The starting design is a 71-residue minibinder with three helices, modelled against a putative prophage maintenance system killer protein from Legionella.

Target sequence: MELIFLTVEDVVFIQSEILSNASATDIGKLESALKRAEQYHHYENINDIIELTAIYIIGIAKAHAFPDGNKRTAFLSATYFLDLNGYALEENSELPDIIEKAASGVVDRERLVELLKPYIFSNE

Starting binder: SEAAARRLRLYVYLLSREAFSKNPDYSEQERFERIWPAVREKSPAATEEQIRALVKEHVARSRRARAHFGR

Binder helix 1 lies across a largely nonpolar surface. Its L10 sits among target D10, F13, I14 and Y80, flanked by binder R7, Y11, Y13 and L14. Arginines mark both ends of this stretch: binder R6 pairs with target D10 and hydrogen-bonds to the backbone of F5, while binder R17 pairs with target E91.

From helix 2, binder K42 forms a salt bridge with target E17. On helix 3, binder R61 engages target D83, R64 reaches the backbone of target N123, and H68 and F69 rest against target F121.

Each round makes substitutions in the working design, the best binder so far, and is compared with it. Every structure, gain, loss and tie described here is computed rather than measured.

## Round 1: L10 and H68

What happens when the binder takes L10->Y and H68->Q together?

Prediction: The variant ranks lower. Binder L10 was enclosed by target D10, F13, I14 and Y80, and H68 lay against target F121. Tyrosine may be too bulky for the leucine's niche, but the variant has no reliable placement on the target, and either substitution could be responsible.

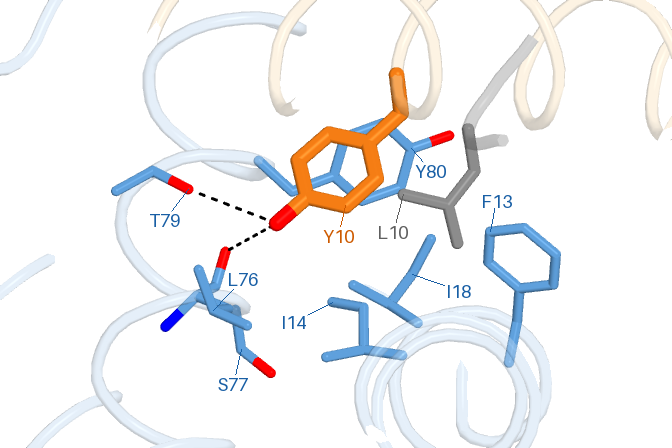
L10->Y is shown with the old side chain in gray, the new one in orange, and target residues including F13, I14 and Y80 in blue. Only one of the repeated predictions is pictured each time, with dashes for its possible hydrogen bonds; some don't hold up in repeat predictions, and the text doesn't count them.

## Round 2: R6 and H68

How do the more hydrophobic side chains of R6->F and H68->M fare?

Prediction: They rank lower, and the starting design stays. Phenylalanine cannot reproduce the arginine's salt bridge to target D10 or its hydrogen bond to the F5 backbone. That is a plausible cost, though the new arrangement is uncertain and replacing the histidine beside target F121 may also matter.

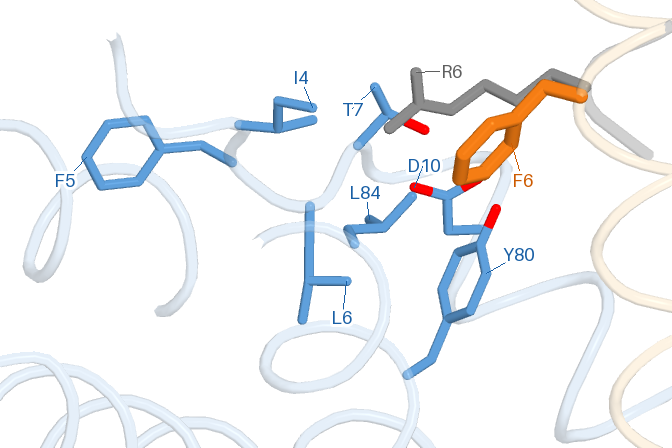
R6->F is overlaid on the earlier design's pose, near target F5, D10 and L84.

## Round 3: R9 and R61

What comes of exchanging two arginines, through R9->H and R61->K?

Prediction: This pair ranks far higher and becomes the working design. Binder R9 had no lasting partner, whereas H9 rests against target Y80 and hydrogen-bonds to it. Binder K61 keeps the arginine's salt bridge and hydrogen bond with target D83, also packs against it, and bonds through its own backbone to target N123.

Nearby, binder R6 gains contact with target L84, Y11 shifts from target I18 to E17, and Y13 trades packing against target T79 for a hydrogen bond. A compact polar ring seems well suited to the target tyrosine, but the gain cannot be assigned to either substitution alone.

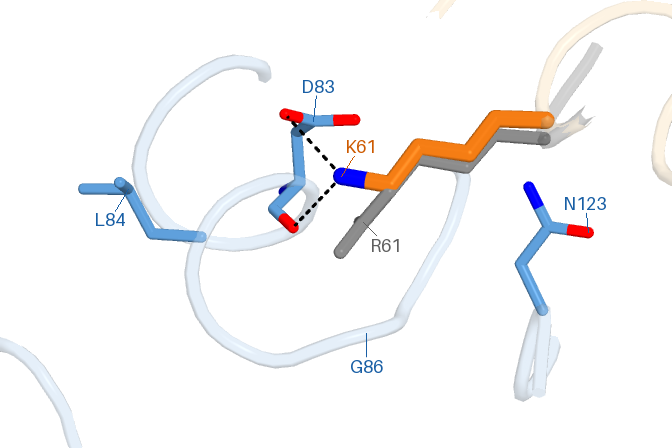
R61->K appears with target D83, L84, G86 and N123.

## Round 4: K42 and H68

K42->R keeps a positive charge, and H68->N keeps a polar side chain. Where does the combination land?

Prediction: It ranks far lower. Binder R42 still pairs with target E17, but N68 only grazes target F121 and S122, where histidine packed against F121. Binder Y11 and Y13 also return to their earlier contacts. Poorer coverage of the target's aromatic ring is a reasonable suspect, although an effect of the larger arginine cannot be excluded.

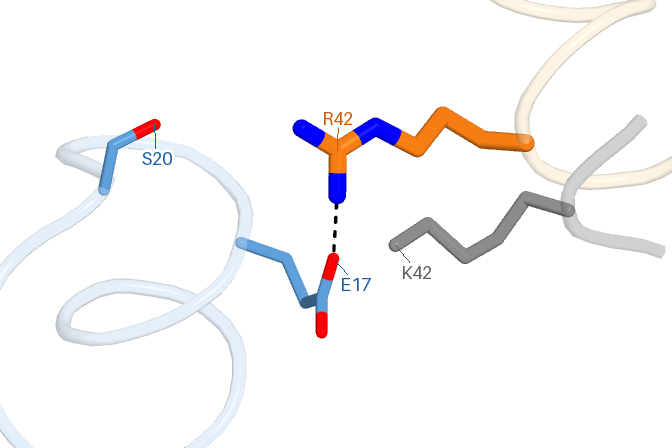
K42->R is drawn beside target E17 and S20.

## Round 5: F69 and R71

How does the binder's far end respond to F69->W and R71->N?

Prediction: The ranking is about the same, and neither substitution is kept. Binder W69 still touches target E90 and F121 but gives up Y119, while N71 loses the arginine's contact with target E90. Unless the effects cancel, these peripheral contacts appear to count for little.

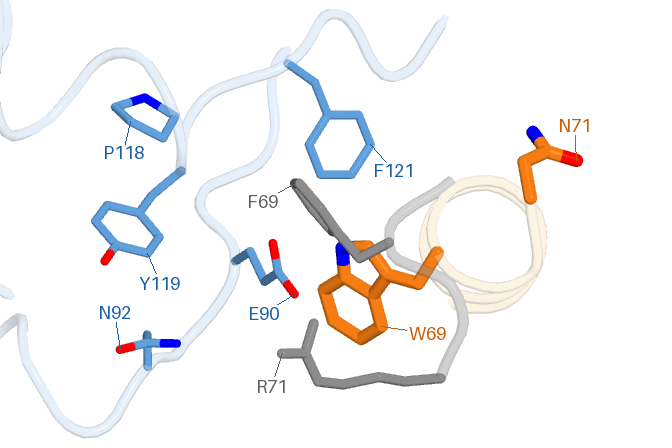
F69->W and R71->N are shown near target E90, Y119 and F121.

## Round 6: R6 and R17

What follows when helix 1 receives the uncharged side chains of R6->F and R17->Q?

Prediction: The design ranks far lower. Binder R6 and R17 formed salt bridges with target D10 and E91, and neither replacement can do so. With no dependable model of the new complex, we can only infer that the helix has lost useful anchoring on the acidic borders of its site.

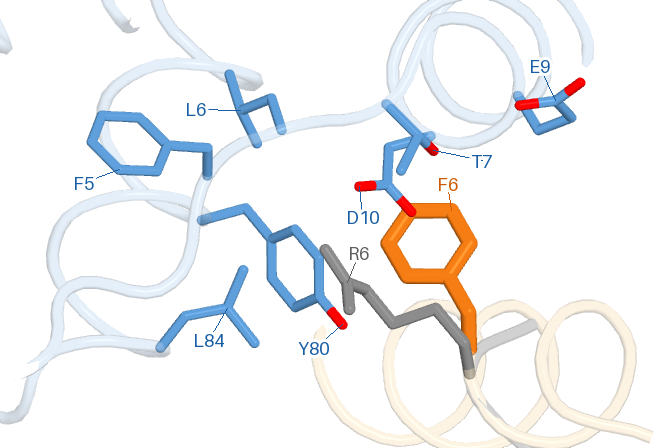
R6->F is superimposed on the earlier design's pose, with target F5, D10 and L84 nearby.

## Round 7: H58

What does the single substitution H58->R do on helix 3?

Prediction: It ranks higher and is carried forward. The histidine had no persistent contact with the target, whereas R58 forms a salt bridge with target D83, already a partner of binder K61. Binder R17 also gains contact with target L76. Here the credit belongs to one substitution, probably because arginine has both the reach and the charge to engage the aspartate.

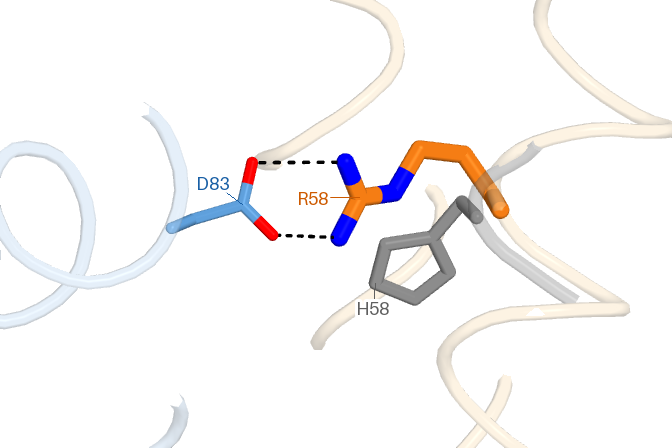
H58->R is shown with target D83.

## Round 8: R31 and A65

Suppose R31->Q removes a positive charge from helix 2 while A65->K adds one to helix 3. What is the net effect?

Prediction: The variant roughly ties with the working design, which stays. Binder position 31 engages the target in neither form. Binder K65 retains contact with target F121 and adds A88 and a hydrogen bond to the L89 backbone, but loses alanine's backbone bond to target N123. This may be an even exchange.

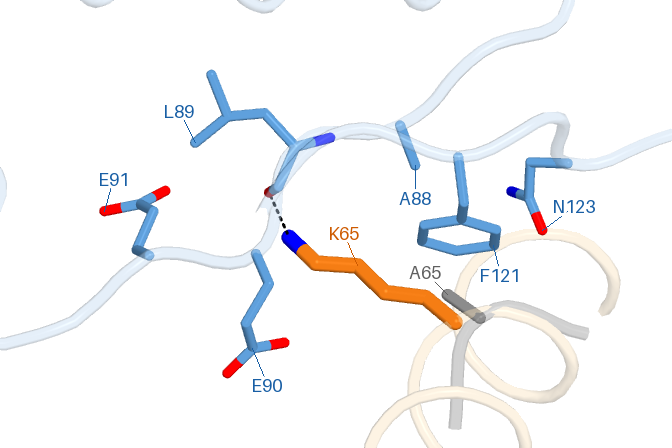
A65->K appears among target A88, L89, F121 and N123.

## Round 9: S21

Does removing a hydroxyl group with S21->A move the ranking?

Prediction: It stays essentially level, so the working design keeps its serine. Neither residue makes sustained contact with the target. Alanine generally favors a helix more than serine does, but that brings no clear advantage here.

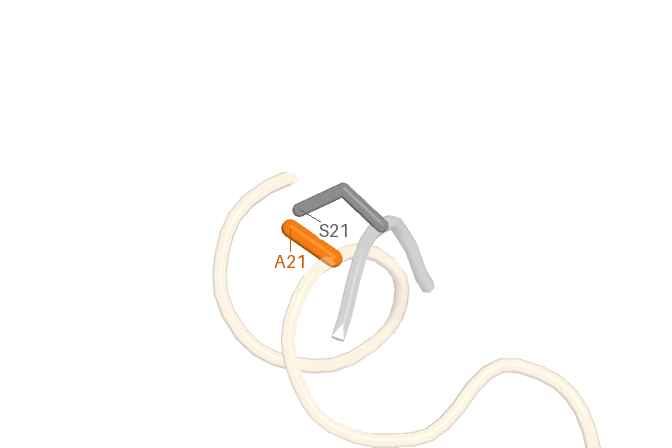
S21->A is shown with no target residue close enough to draw.

## Round 10: S21 and S43

What if S21->A comes with S43->L, in a binder loop?

Prediction: Together they rank higher, and both enter the working design. Since S21->A alone was neutral, the gain points to S43->L, by itself or in combination. Neither position has a steady target partner before or after, and binder K61 even loses its hydrogen bond to the backbone of target D83. The contacts do not explain this result.

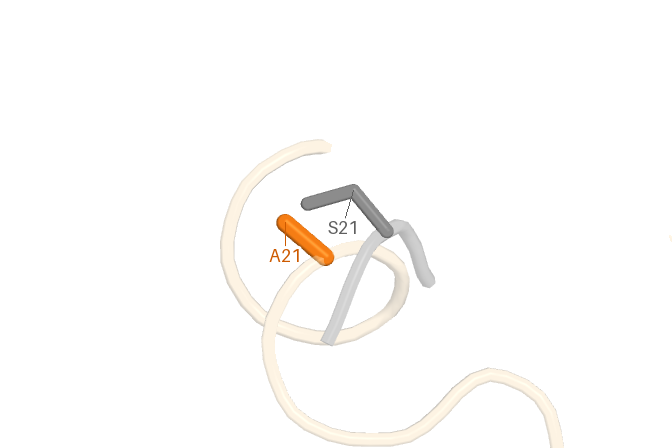
S21->A is pictured without target residues, as none lies near enough.

## Round 11: R64

How does helix 3 take to R64->P?

Prediction: The proline variant ranks lower. Binder R64 hydrogen-bonded to the backbone of target N123 and leaned on E124, and proline does neither. The backbone bonds from binder K61 and A65 to target N123 disappear too. Proline lacks the amide hydrogen that a regular helix uses, so local distortion could explain why the loss spreads to its neighbors.

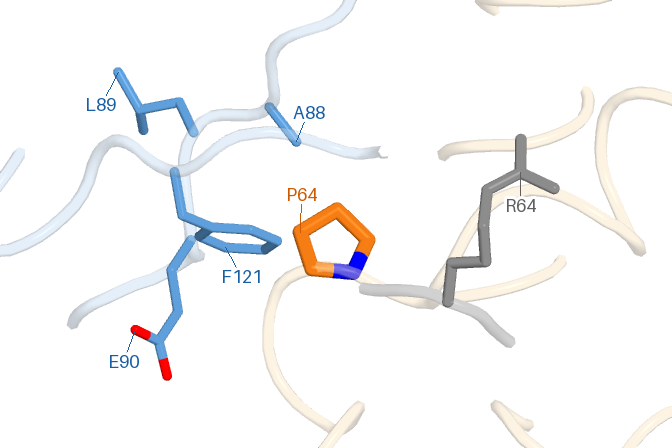
R64->P is shown with the old binder laid onto the new pose, near target A88, L89, E90 and F121.

## Round 12: F69

What is the effect of trading an aromatic ring for a charge with F69->R?

Prediction: The rank hardly moves, and phenylalanine stays. Binder R69 forms a salt bridge with target E90 but no longer touches F121, while binder K61 recovers its bond to the backbone of target D83. A salt bridge at the rim must compete with water, so it may only make up for the lost packing.

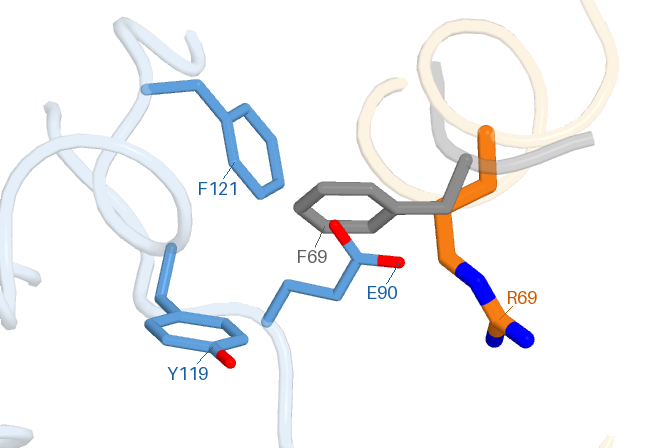
F69->R is drawn with target E90, Y119 and F121.

## Round 13: R6 and R64

Where do R6->I and R64->Y place the design?

Prediction: It ranks far lower. Isoleucine cannot supply the bonds that binder R6 made to target D10 and F5, and tyrosine replaces the arginine that reached target N123 and E124. The new complex cannot be modelled with confidence. Every variant lacking R6 has ranked lower, which suggests that it matters, though each also carried another substitution.

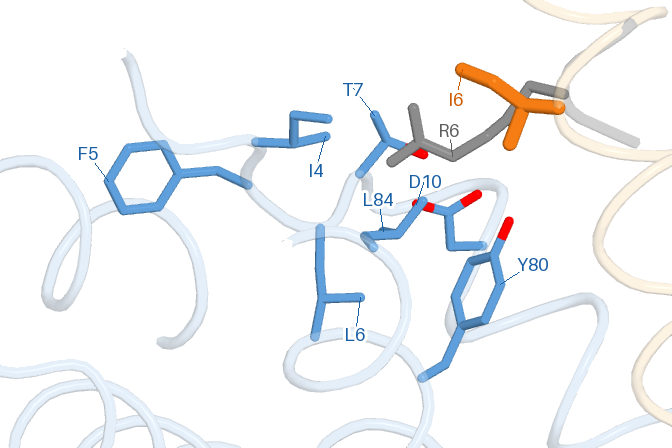
R6->I is placed on the earlier design's pose, beside target F5, D10 and L84.

## Round 14: R17 and A65

What do we get from R17->E on helix 1 combined with A65->P on helix 3?

Prediction: We get a design that ranks lower. Binder E17 loses the arginine's contact with target L76 and its salt bridge to target E91, which a glutamate would be expected to repel. Binder P65 loses alanine's contacts with target F121 and N123.

Binder K61 and R64 also release target N123, and binder R66 takes over from H68 against target F121. Charge reversal and a disturbed helix are both credible causes, and this round cannot separate them.

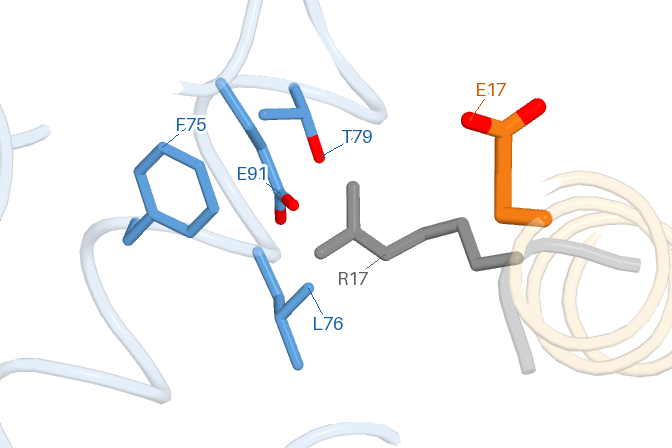
R17->E appears with target F75, L76, T79 and E91.

## Round 15: L14

How does an unbranched side chain compare with a branched one in L14->M?

Prediction: The two rank about equally, and leucine is retained. Methionine lies against the same target residues, F13, I14 and E17. This part of the surface seems to accept a medium-sized nonpolar group without demanding an exact shape.

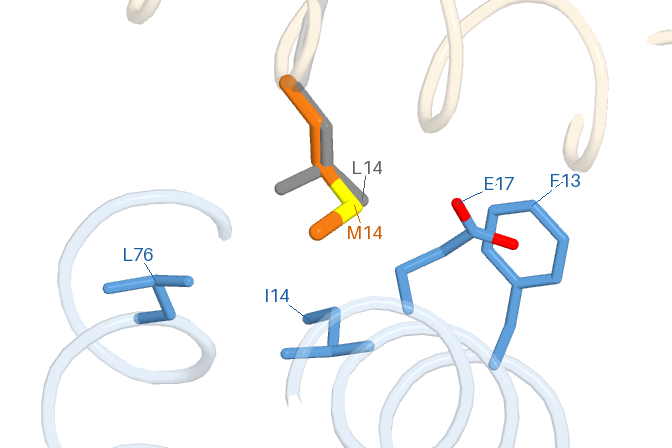
L14->M is shown against target F13, I14, E17 and L76.

## Round 16: F69

What happens when F69->N puts a small amide in place of the ring?

Prediction: There is no appreciable change in rank, and the substitution is not kept. Asparagine still contacts target E90 and F121, as phenylalanine did. An aromatic ring therefore appears optional at this binder position.

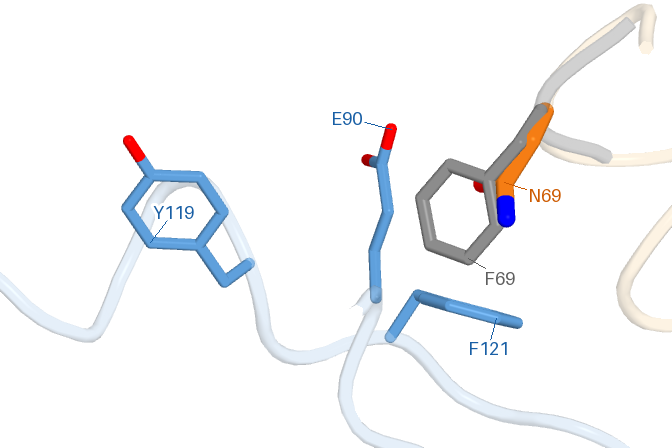
F69->N is pictured near target E90, Y119 and F121.

## Round 17: L14 and H68

How does the design fare with the shifted branch of L14->I and the larger ring of H68->W?

Prediction: It ranks about level, leaving the working design as it is. Binder I14 preserves the contacts with target F13, I14 and E17. Binder W68 stays against target F121 and extends to E90. Set beside the asparagine of round 4, this hints that covering F121 matters more than adding surface beyond it.

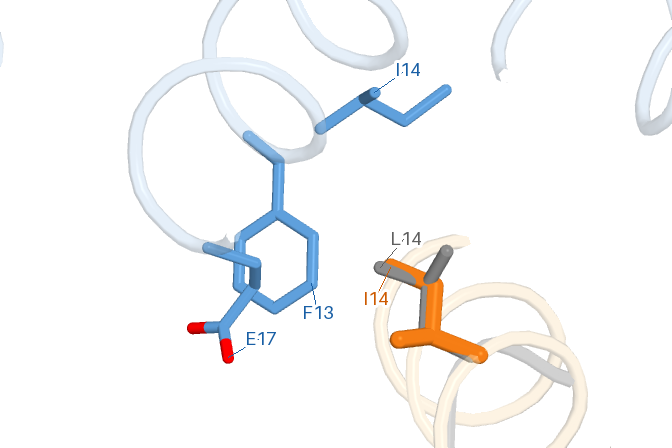
L14->I is drawn with target F13, I14 and E17.

## Round 18: Y11 and H68

What results from replacing two rings at once, with Y11->L and H68->R?

Prediction: The result is a near tie, and neither is adopted. Binder L11 keeps contact with target F13 but not E17, and binder K42 slips away from target F13. Binder R68 still lies against target F121. Arginine's long chain and flat end can pack against an aromatic ring, which may let it stand in for histidine.

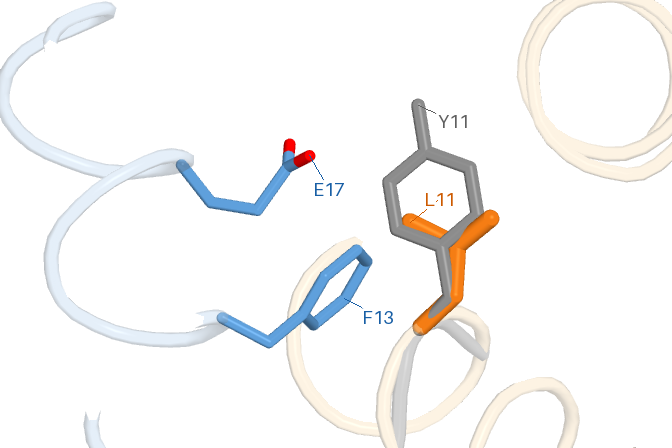
Y11->L appears beside target F13 and E17.

## Round 19: F69

What does a flexible, positively charged side chain do in F69->K?

Prediction: The ranking is much the same, so phenylalanine remains. Lysine only brushes target E90 and leaves F121, while binder K61 regains its bond to the backbone of target D83. Along with the tryptophan, arginine and asparagine variants, this suggests that binder position 69 carries little of the predicted binding.

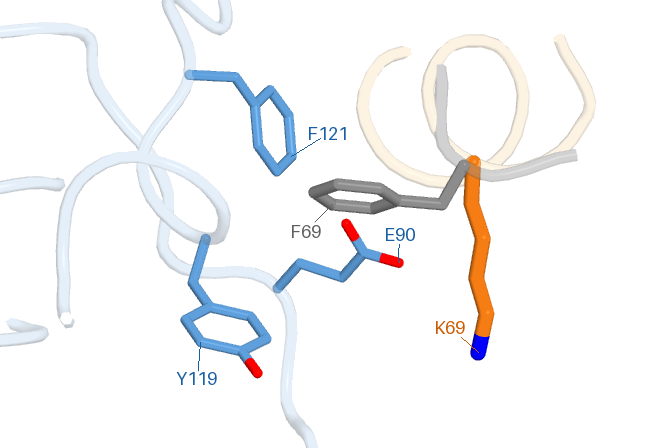
F69->K is shown with target E90, Y119 and F121.

## The resulting design

The best design overall comes from round 10 and ranks far higher than the start. It carries R9->H, S21->A, S43->L, H58->R and R61->K, and its interface is predicted with confidence.

Final binder: SEAAARRLHLYVYLLSREAFAKNPDYSEQERFERIWPAVREKLPAATEEQIRALVKERVAKSRRARAHFGR

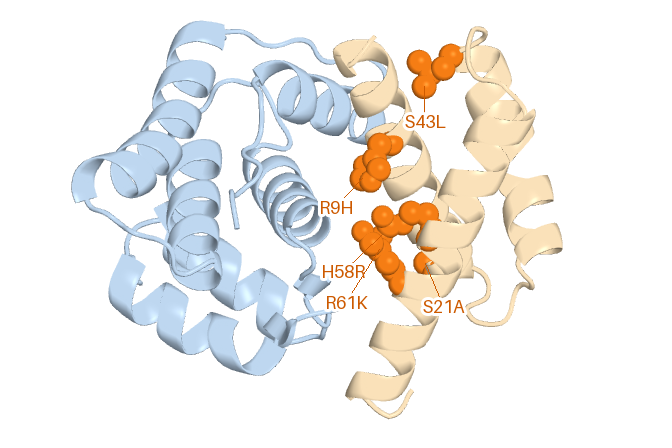
The whole final complex is shown with the target in pale blue, the binder in pale orange, and side chains that differ from the start as orange spheres.

## What does this target want?

The predictions favor a helix that covers target F13, I14 and Y80 with nonpolar side chains. Leucine remains the choice at binder position 10, while position 14 accepts leucine, methionine or isoleucine, and position 11 tyrosine or leucine. Alongside them, binder Y13 hydrogen-bonds to target T79 and H9 to target Y80, though the histidine's benefit is seen only together with K61.

Around that patch, they favor positive charges facing the target's acids: binder R6 at target D10, R17 at E91, K42 at E17, and R58 and K61 at D83. The evidence is cleanest for R58, which was introduced alone.

Helix 3 is favored intact, bonded to target N123, with a side chain at position 68 that covers target F121, as histidine, tryptophan and arginine do. Binder position 69 is permissive, and L43 with A21 is preferred for reasons the interface does not reveal. The predictions argue against proline within helix 3 and, on the less direct evidence of paired substitutions, against tyrosine at position 10, asparagine at position 68, and giving up the arginine at position 6 or 17.